Researcher: This nanobody covers a mostly helical surface of a phage protein from Bacillales, where charged side chains lie among aromatic ones.

The target is: MRNKKLMEKVNDLGTQNLSTREHSTRVMIQIAIIMKAFGVKRDEINKPARDYEREITLSDDEIRKEFYSELKFLNRAKEKNDIDKIKEFKNGVHYFIDAVRFFNASLADEFETYVN

The starting binder is: QVQLVESVGGLVQPGDSLRLSCAASGPHFERLSMAWFRQVPGKEREFVSHIDIFLDIKYADSVEGRFTISRDSAKRTVYLQMNTLAPEDTAAYYCAAYRDLGVDYYKAGKYDSWGQGTLVTVSS

Computed backbone of the complex, before any changes:
């Protein structure tokens, strides 16, 4: 992926309104998986982006492990019939999928099949 | 990432009570399972108690009925109420956390975040 496109996405997410817990949670989930997948360092944030081809540093299986961890919280909330946590963790799973779709639409489509 | 800070411990008499707290700072408190371990010099860390985000609680047999773990999400804090303290409860107490719904809650190697430890001494 072109580093300029990637850093534009990361910086745009980081400048969103964090006035609610839900917005903060969305930003934290989405920034975290994108930065992890491409090895983006904290000191690169909100700085001029270099123009080069940036390689993905996580395999599909490493990204799947992160997704399954998020899904595990949702499934446990369902087991407990905790309606508030079901809503919260379902939103978190969708935020994760939307972030993955930015750089791997095929893997995001795979993840959608788990959410029903 | 997650930083854990225990309250100051203390020197108490047998039969006394003491309450420890562990404040968590950093992201994702609502996804943290948290535990207390204790360590006597020259021995391995021993599991004491565990609480997850769904308030599922586990105790080591040696403290069950005397110790109570609790969680306050608004204060981002976990507590250990220690009642009927005895000299064998003398140890350094550690707060620990991990981001998962783990099965191996009693294994210290499961935990990726640790507090500094706090000394509890029960004199004779």
């Amino acid at each position: 992926m072109r580093n300029k496109k990637l850093m534009e996405k990361v910086n745009d997410l980081g400048t969103q309104n964090l006035s609610t817990r839900e917005h903060s949670t969305r930003v934290m989930i989405q920034i975290a998986i994108i930065m992890k997948a491409f090895g983006v360092k904290r000191d690169e944030i909100n700085k001029p982006a270099r123009d080069y081809e940036r390689e993905i540093t996580l395999s599909d299986d490493e990204i799947r492990k992160e997704f399954y961890s998020e899904l595990k919280f949702l499934n446990r909330a369902k087991e407990k019939n905790d309606i508030d946590k079901i809503k919260e963790f379902k939103n978190g799973v969708h935020y994760f999928i939307d972030a993955v779709r930015f750089f791997n639409a095929s893997l995001a489509d795979e993840f959608e099949t788990y959410v029903n | 990432q997650v930083q854990l800070v225990e309250s100051v411990g203390g020197l108490v008499q047998p039969g006394d009570s003491l309450r420890l707290s562990c404040a968590a700072s950093g992201p994702h408190f609502e996804r943290l399972s948290m535990a207390w371990f204790r360590q006597v010099p020259g021995k391995e860390r021993e599991f004491v108690s565990h609480i997850d985000i769904f308030l599922d609680i586990k105790y080591a047999d040696s403290v069950e009925g005397r110790f109570t773990i609790s969680r306050d999400s608004a204060k981002r804090t976990v507590y250990l109420q220690m009642n009927t303290l005895a000299p064998e409860d003398t140890a350094a107490y550690y707060c620990a956390a991990y981001r998962d719904l783990g099965v191996d809650y009693y294994k210290a190697g499961k935990y990726d975040s640790w507090g500094q430890g706090t000394l509890v001494t029960v004199s004779s």

Modeller: All structures and binding effects here are computed and, however believable, unmeasured. Numbering is sequential along each chain, with no antibody scheme. Replacements are always in the binder.

Researcher: Take phenylalanine in place of Arg31 and aspartate in place of Leu55. Arg31, in CDR1, forms a salt bridge with target Glu70 and lies against target Phe73 and Phe89; Leu55, in CDR2, has no steady contact. Does affinity improve?

Modeller: No, predicted affinity is poorer, and the binder has no reliable placement. Losing the salt bridge may matter, but the replacements are not separated.

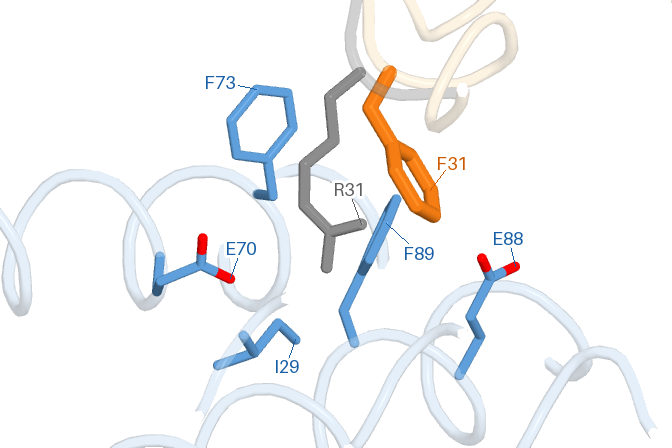
Phenylalanine in place of Arg31 near target Glu70, Phe73 and Phe89, with old side chains gray, new ones orange and target residues blue. Only one of the repeated predictions is pictured each time, with dashes for its possible hydrogen bonds; a bond that most other predictions lack is treated as absent in the text.

Researcher: Do tyrosine in place of that same Arg31 and glutamate in place of Ala108, a CDR3 residue off the interface, weaken the starting binder?

Modeller: Predicted binding is about equivalent, though in a different pose. Tyr31 meets target Met28, Ile29 and Ala32 and hydrogen-bonds to target Glu66, while Glu108 makes no steady contact. The new contacts may offset the old. The starting design stays.

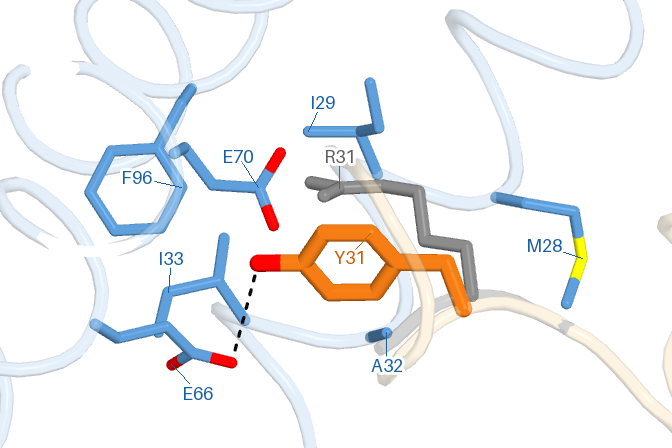
Tyrosine in place of Arg31, with target Met28, Ile29, Ala32 and Glu66.

Researcher: Consider leucine in place of Arg31 and methionine in place of Phe54, whose CDR2 ring rests against target Arg76, Ala77, Lys80 and Lys85. Improvement or regression?

Modeller: A predicted regression, with no dependable pose. Both a charge and a ring disappear, and either could be responsible.

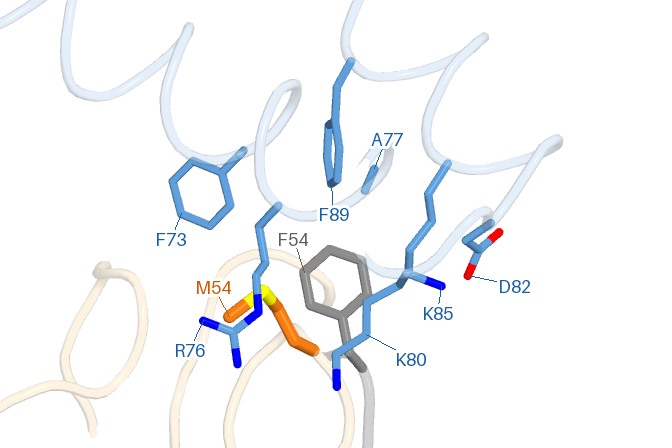
Methionine in place of Phe54, with target Arg76, Ala77, Lys80 and Lys85.

Researcher: Would tyrosine in place of Asp56 and phenylalanine in place of Leu101 hurt? Asp56, in CDR2, pairs with target Arg76 and Lys80. Leu101, in CDR3, touches target Lys72, Phe73 and Arg76, with a backbone hydrogen bond to that lysine.

Modeller: Yes, they are predicted to hurt, leaving the pose uncertain. Lost charge pairing or crowding by the rings could explain it.

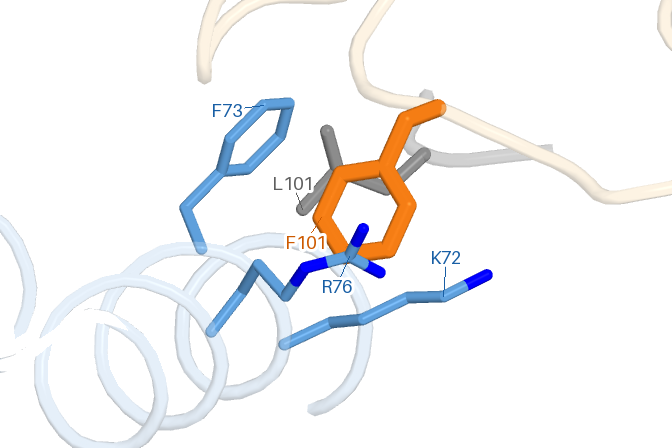
Phenylalanine in place of Leu101, with target Lys72, Phe73 and Arg76.

Researcher: Ile53, in CDR2, touches target Phe73 and Phe89. Does valine in place of Ile53 give better affinity?

Modeller: Yes, better predicted affinity. Val53 keeps target Phe73, while binder Phe54 now reaches target Phe89 and binder His28 meets target Met28. Trimming one carbon may let the neighbouring ring settle closer. This becomes the best design so far.

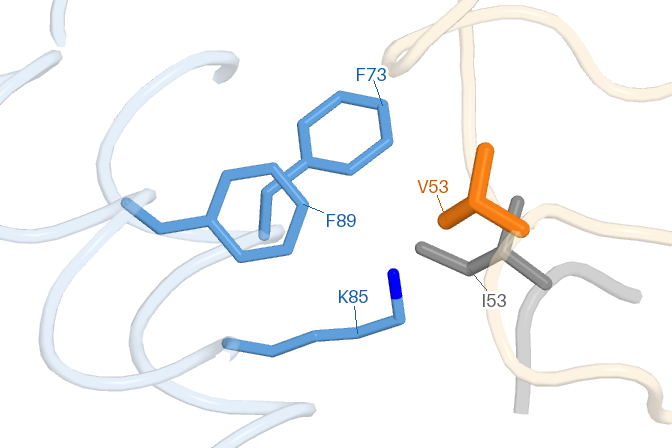
Valine in place of Ile53, with target Phe73, Lys85 and Phe89.

Researcher: Does proline in place of Leu101, beside target Lys72, Phe73 and Arg76, make that a weaker binder?

Modeller: Not weaker, just equivalent in the prediction. Proline keeps those neighbours without the backbone hydrogen bond, and binder Arg99 gains target Phe73. A compact nonpolar ring apparently suffices, but it is not carried forward here.

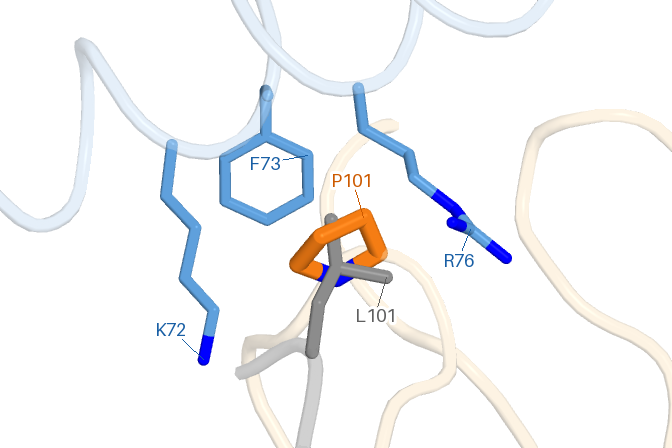
Proline in place of Leu101, with target Lys72, Phe73 and Arg76.

Researcher: Next come serine in place of Glu30 and phenylalanine in place of Arg31. Glu30, in CDR1, pairs with target Arg21 but sits near the like charge of target Glu88; Arg31 still pairs with target Glu70. Improvement or regression?

Modeller: A computed regression, without a trustworthy pose. Any relief from repulsion seems outweighed by the lost charge pairing.

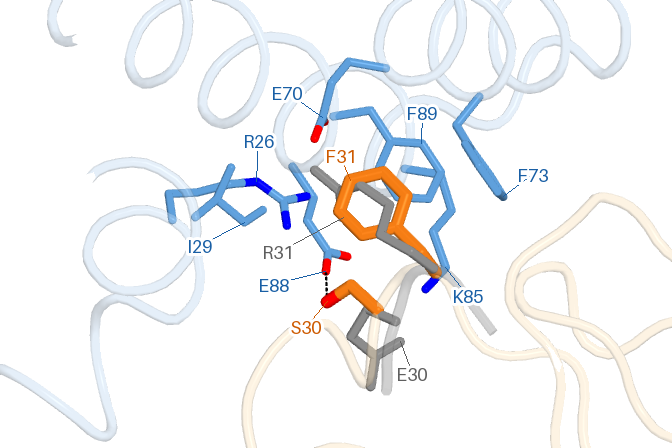
Serine in place of Glu30 and phenylalanine in place of Arg31, with target Glu70, Phe73, Glu88 and Phe89.

Researcher: Would valine in place of Met34, a CDR1 residue with no steady target contact, hurt binding?

Modeller: No, likely no real effect on predicted binding. Valine stays off the interface too, which probably explains it. Met34 is kept.

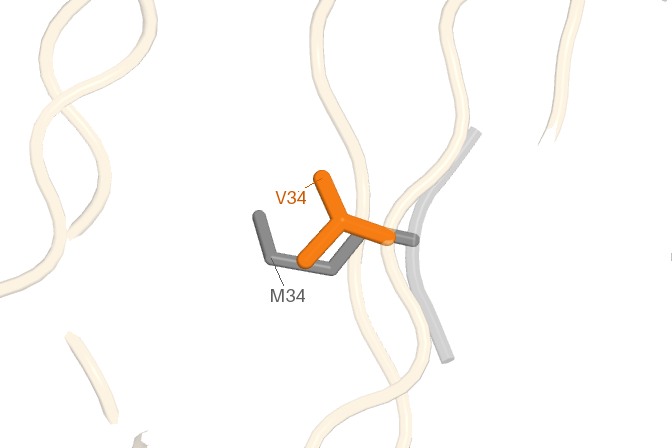
Valine in place of Met34, with no target residue close enough to draw.

Researcher: Does methionine in place of Arg31, alone, improve affinity at its site by target Glu70, Phe73 and Phe89?

Modeller: No, predicted affinity is far poorer, and no convincing pose emerges. Methionine is long and flexible but uncharged, which suggests that nonpolar contact alone cannot do arginine's job in this pose.

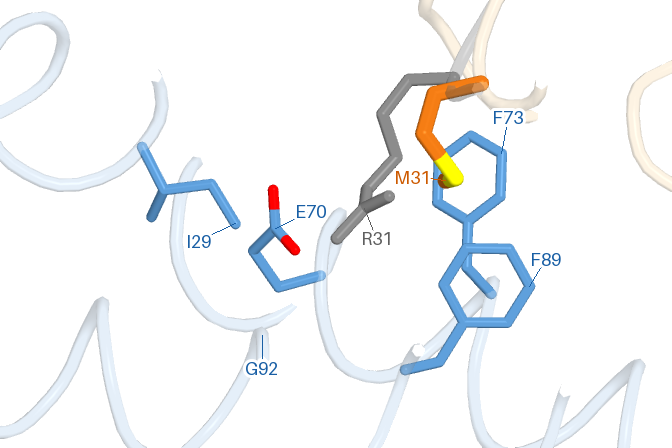
Methionine in place of Arg31, with target Glu70, Phe73 and Phe89.

Researcher: Phe54 now touches target Phe73 and Phe89 as well as Arg76, Ala77, Lys80 and Lys85. Does glutamine in place of Phe54 weaken binding?

Modeller: Yes, the predicted binding is much weaker, with the placement unresolved. A polar amide probably cannot match a broad ring lying against aromatics and the carbon stems of lysine and arginine.

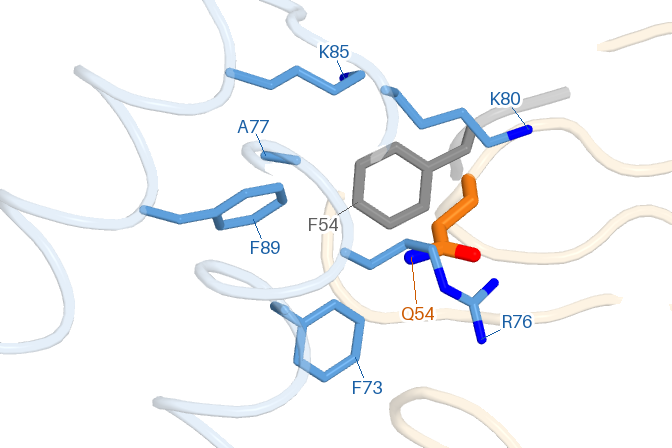
Glutamine in place of Phe54, with target Phe73, Arg76, Lys80 and Phe89.

Researcher: Combine glutamine in place of Phe54 with glutamine in place of Asp100, the CDR3 partner of target Lys72. Improvement or regression against the best design so far?

Modeller: A large predicted regression, again with no settled pose. Gln54 does that alone, so this says little about Asp100.

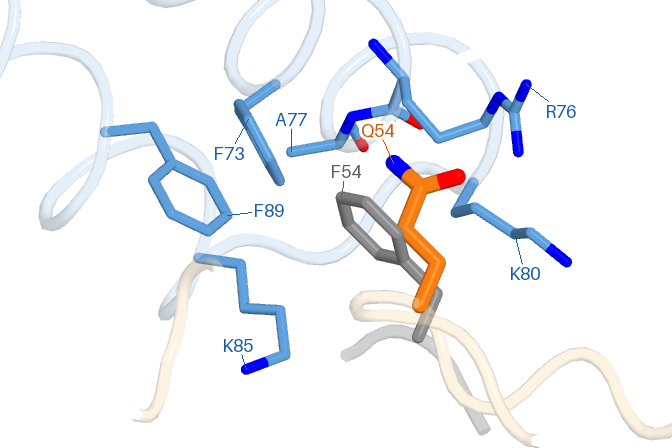
Glutamine in place of Phe54, with target Arg76, Ala77, Lys80 and Lys85.

Researcher: Would glutamine in place of Leu101, against target Lys72, Phe73 and Arg76, hurt?

Modeller: Yes, it is predicted to hurt, and the pose becomes doubtful. Since proline is tolerated, this patch seems to prefer a nonpolar side chain.

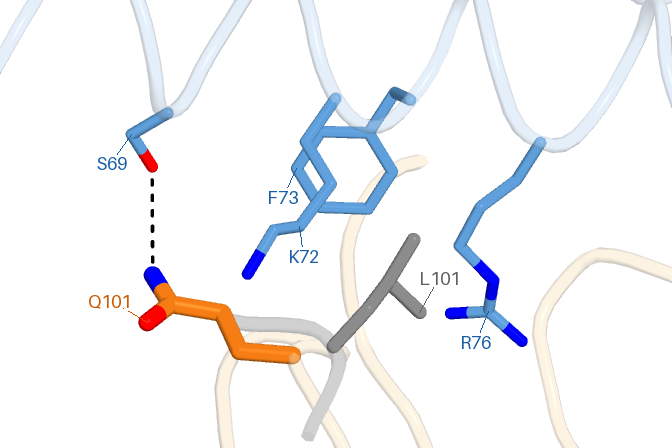
Glutamine in place of Leu101, with target Ser69, Lys72, Phe73 and Arg76.

Researcher: Pro27, in CDR1, touches target Met28, while Leu55 has no steady partner. Do glycine in place of Pro27 and aspartate in place of Leu55 improve affinity?

Modeller: Yes, predicted affinity improves. Gly27 only grazes target Met28 and Asp55 has no steady contact, but binder His28 gains target Thr25, and the backbone of binder Val53 hydrogen-bonds to target Lys85. A freer loop or extra negative charge near the target's lysines might help; neither is isolated. Both enter the best design so far.

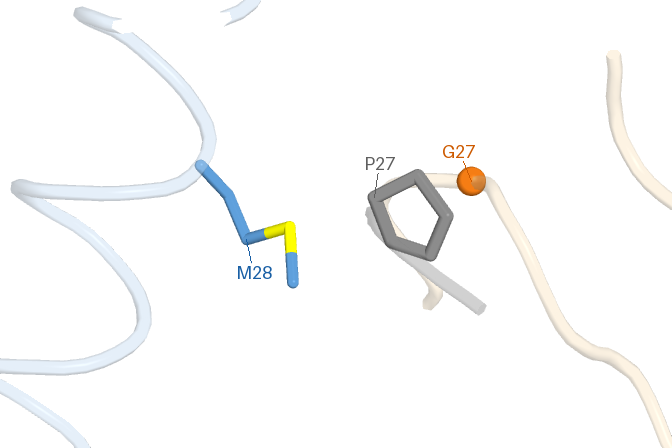
Glycine in place of Pro27, with target Met28.

Researcher: Do isoleucine in place of Arg31 and methionine in place of Phe54 weaken that design? The arginine still pairs with target Glu70, and the ring lies between target Arg76, Lys80, Lys85 and Phe89.

Modeller: Yes, greatly, in the prediction, and no firm pose remains. Hydrophobic character alone seems insufficient, though the blame cannot be divided.

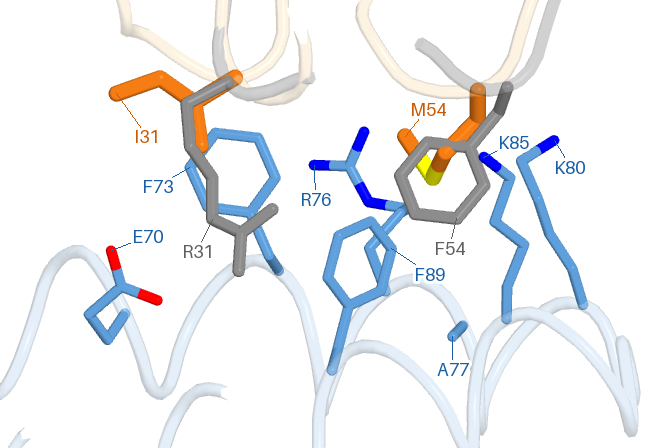
Isoleucine in place of Arg31 and methionine in place of Phe54, with target Glu70, Phe73, Lys80 and Phe89.

Researcher: Take aspartate in place of His28 and threonine in place of Asp56. His28, in CDR1, lies against target Thr25, Met28 and Ile29; Asp56 pairs with target Lys80. Improvement or regression?

Modeller: A large computed regression, with no credible placement. Putting a charge on a largely nonpolar patch could be costly, as could removing the salt bridge.

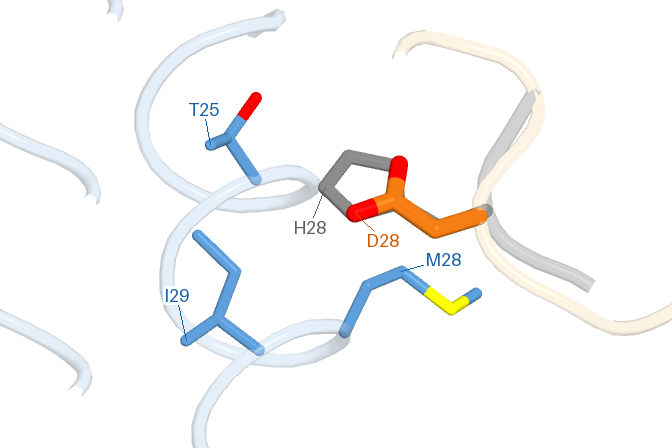
Aspartate in place of His28, with target Thr25, Met28 and Ile29.

Researcher: Would glycine in place of His28 and arginine in place of Asp100 hurt, given the histidine's patch and the aspartate's bridge to target Lys72?

Modeller: No, predicted binding hardly changes. Gly28 just brushes target Met28, while Arg100 pairs with target Glu66 and hydrogen-bonds to target Ser69. Binder Arg99 loses target Glu70 but touches target Met28, and binder Asp56 regains target Arg76. Gains seem to balance losses, and neither replacement is kept.

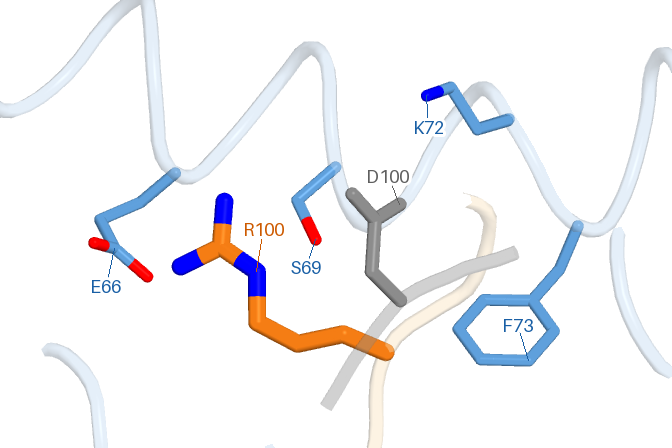
Arginine in place of Asp100, with target Glu66, Ser69, Lys72 and Phe73.

Researcher: Do lysine in place of Arg31, the partner of target Glu70, and glycine in place of Phe54, beside target Lys80 and Phe89, improve affinity?

Modeller: No, predicted affinity is far poorer, with no reliable pose. Lysine keeps the charge, but removing the ring could explain the whole loss, so whether lysine can serve remains open.

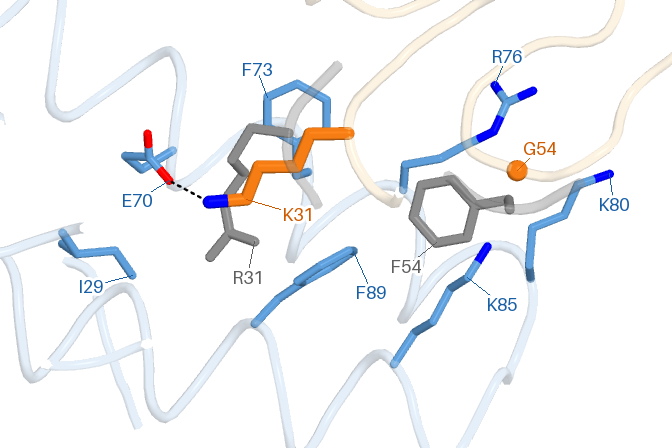
Lysine in place of Arg31 and glycine in place of Phe54, with target Glu70, Phe73, Lys80 and Phe89.

Researcher: Do proline in place of Leu101 and tyrosine in place of Val103 weaken binding? Leu101 touches target Lys72, Phe73 and Arg76; Val103, also in CDR3, has no steady contact.

Modeller: Not weaker; predicted to be stronger, in fact. Pro101 keeps those contacts, while Tyr103 lies along target Lys72 and Arg76 and hydrogen-bonds to target Glu79. Binder Arg31 gains a bridge to target Glu88, and binder Asp52 one to target Lys80. Binder Glu30 loses both its bridge to target Arg21 and its closeness to Glu88. Proline alone is neutral in an earlier design, so tyrosine may drive the gain, though it is never tried alone. Both join the best design so far.

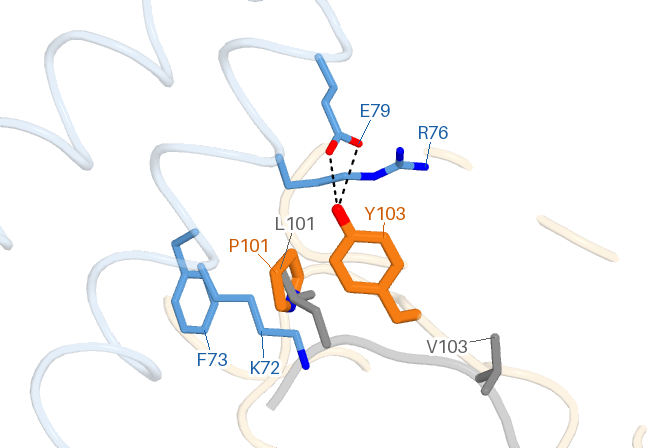
Proline in place of Leu101 and tyrosine in place of Val103, with target Lys72, Phe73, Arg76 and Glu79.

Researcher: Is glycine in place of Asp100, still paired with target Lys72, an improvement or a regression?

Modeller: A predicted regression. Gly100 scarcely reaches target Phe73, and the new bridges from binder Arg31 and Asp52 disappear, although binder Glu30 regains its bridge to target Arg21. Unlike arginine, glycine offers no alternative charge pair, which may explain the cost. Asp100 stays.

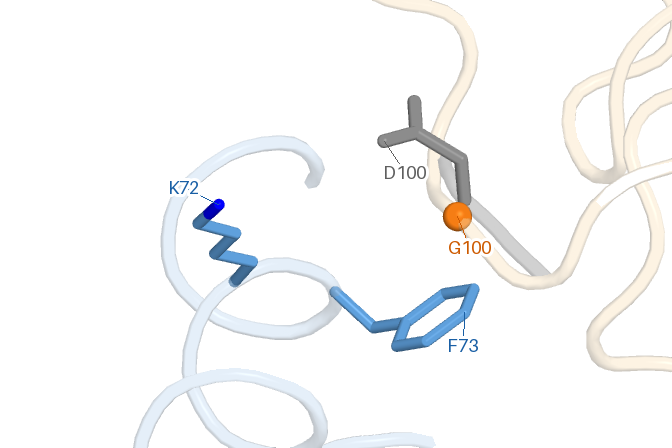
Glycine in place of Asp100, with target Lys72 and Phe73.

Researcher: Which design is best overall?

Modeller: The one carrying Gly27, Val53, Asp55, Pro101 and Tyr103. It is predicted to bind far better than the start, with a confidently modelled interface.

Its sequence is: QVQLVESVGGLVQPGDSLRLSCAASGGHFERLSMAWFRQVPGKEREFVSHIDVFDDIKYADSVEGRFTISRDSAKRTVYLQMNTLAPEDTAAYYCAAYRDPGYDYYKAGKYDSWGQGTLVTVSS

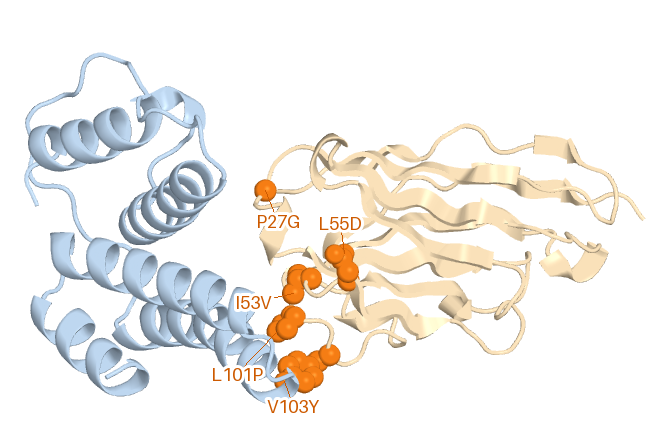
The final complex, with the target pale blue, the binder pale orange and side chains that differ from the start as orange spheres.

Researcher: What does this target want from a binder?

Modeller: The predictions favor nonpolar contact around target Phe73 and Phe89, bordered by matched charges. Binder Arg31 and Phe54 have the clearest support: arginine reaches target Glu70 and Glu88 while covering the aromatics, and phenylalanine fills the space among target Arg76, Lys80, Lys85 and Phe89. They also favor a small valine at binder position 53, leucine or proline at 101 and, alongside that proline, tyrosine at 103 reaching target Glu79.

Around the edge, binder Asp52 and Asp56 meet target Lys80, binder Asp100 meets target Lys72, and binder Arg99 meets target Glu70. The predictions argue against losing the ring at binder position 54, putting a purely hydrophobic side chain at 31, putting glutamine at 101, or removing the charge at 100 without supplying another pairing.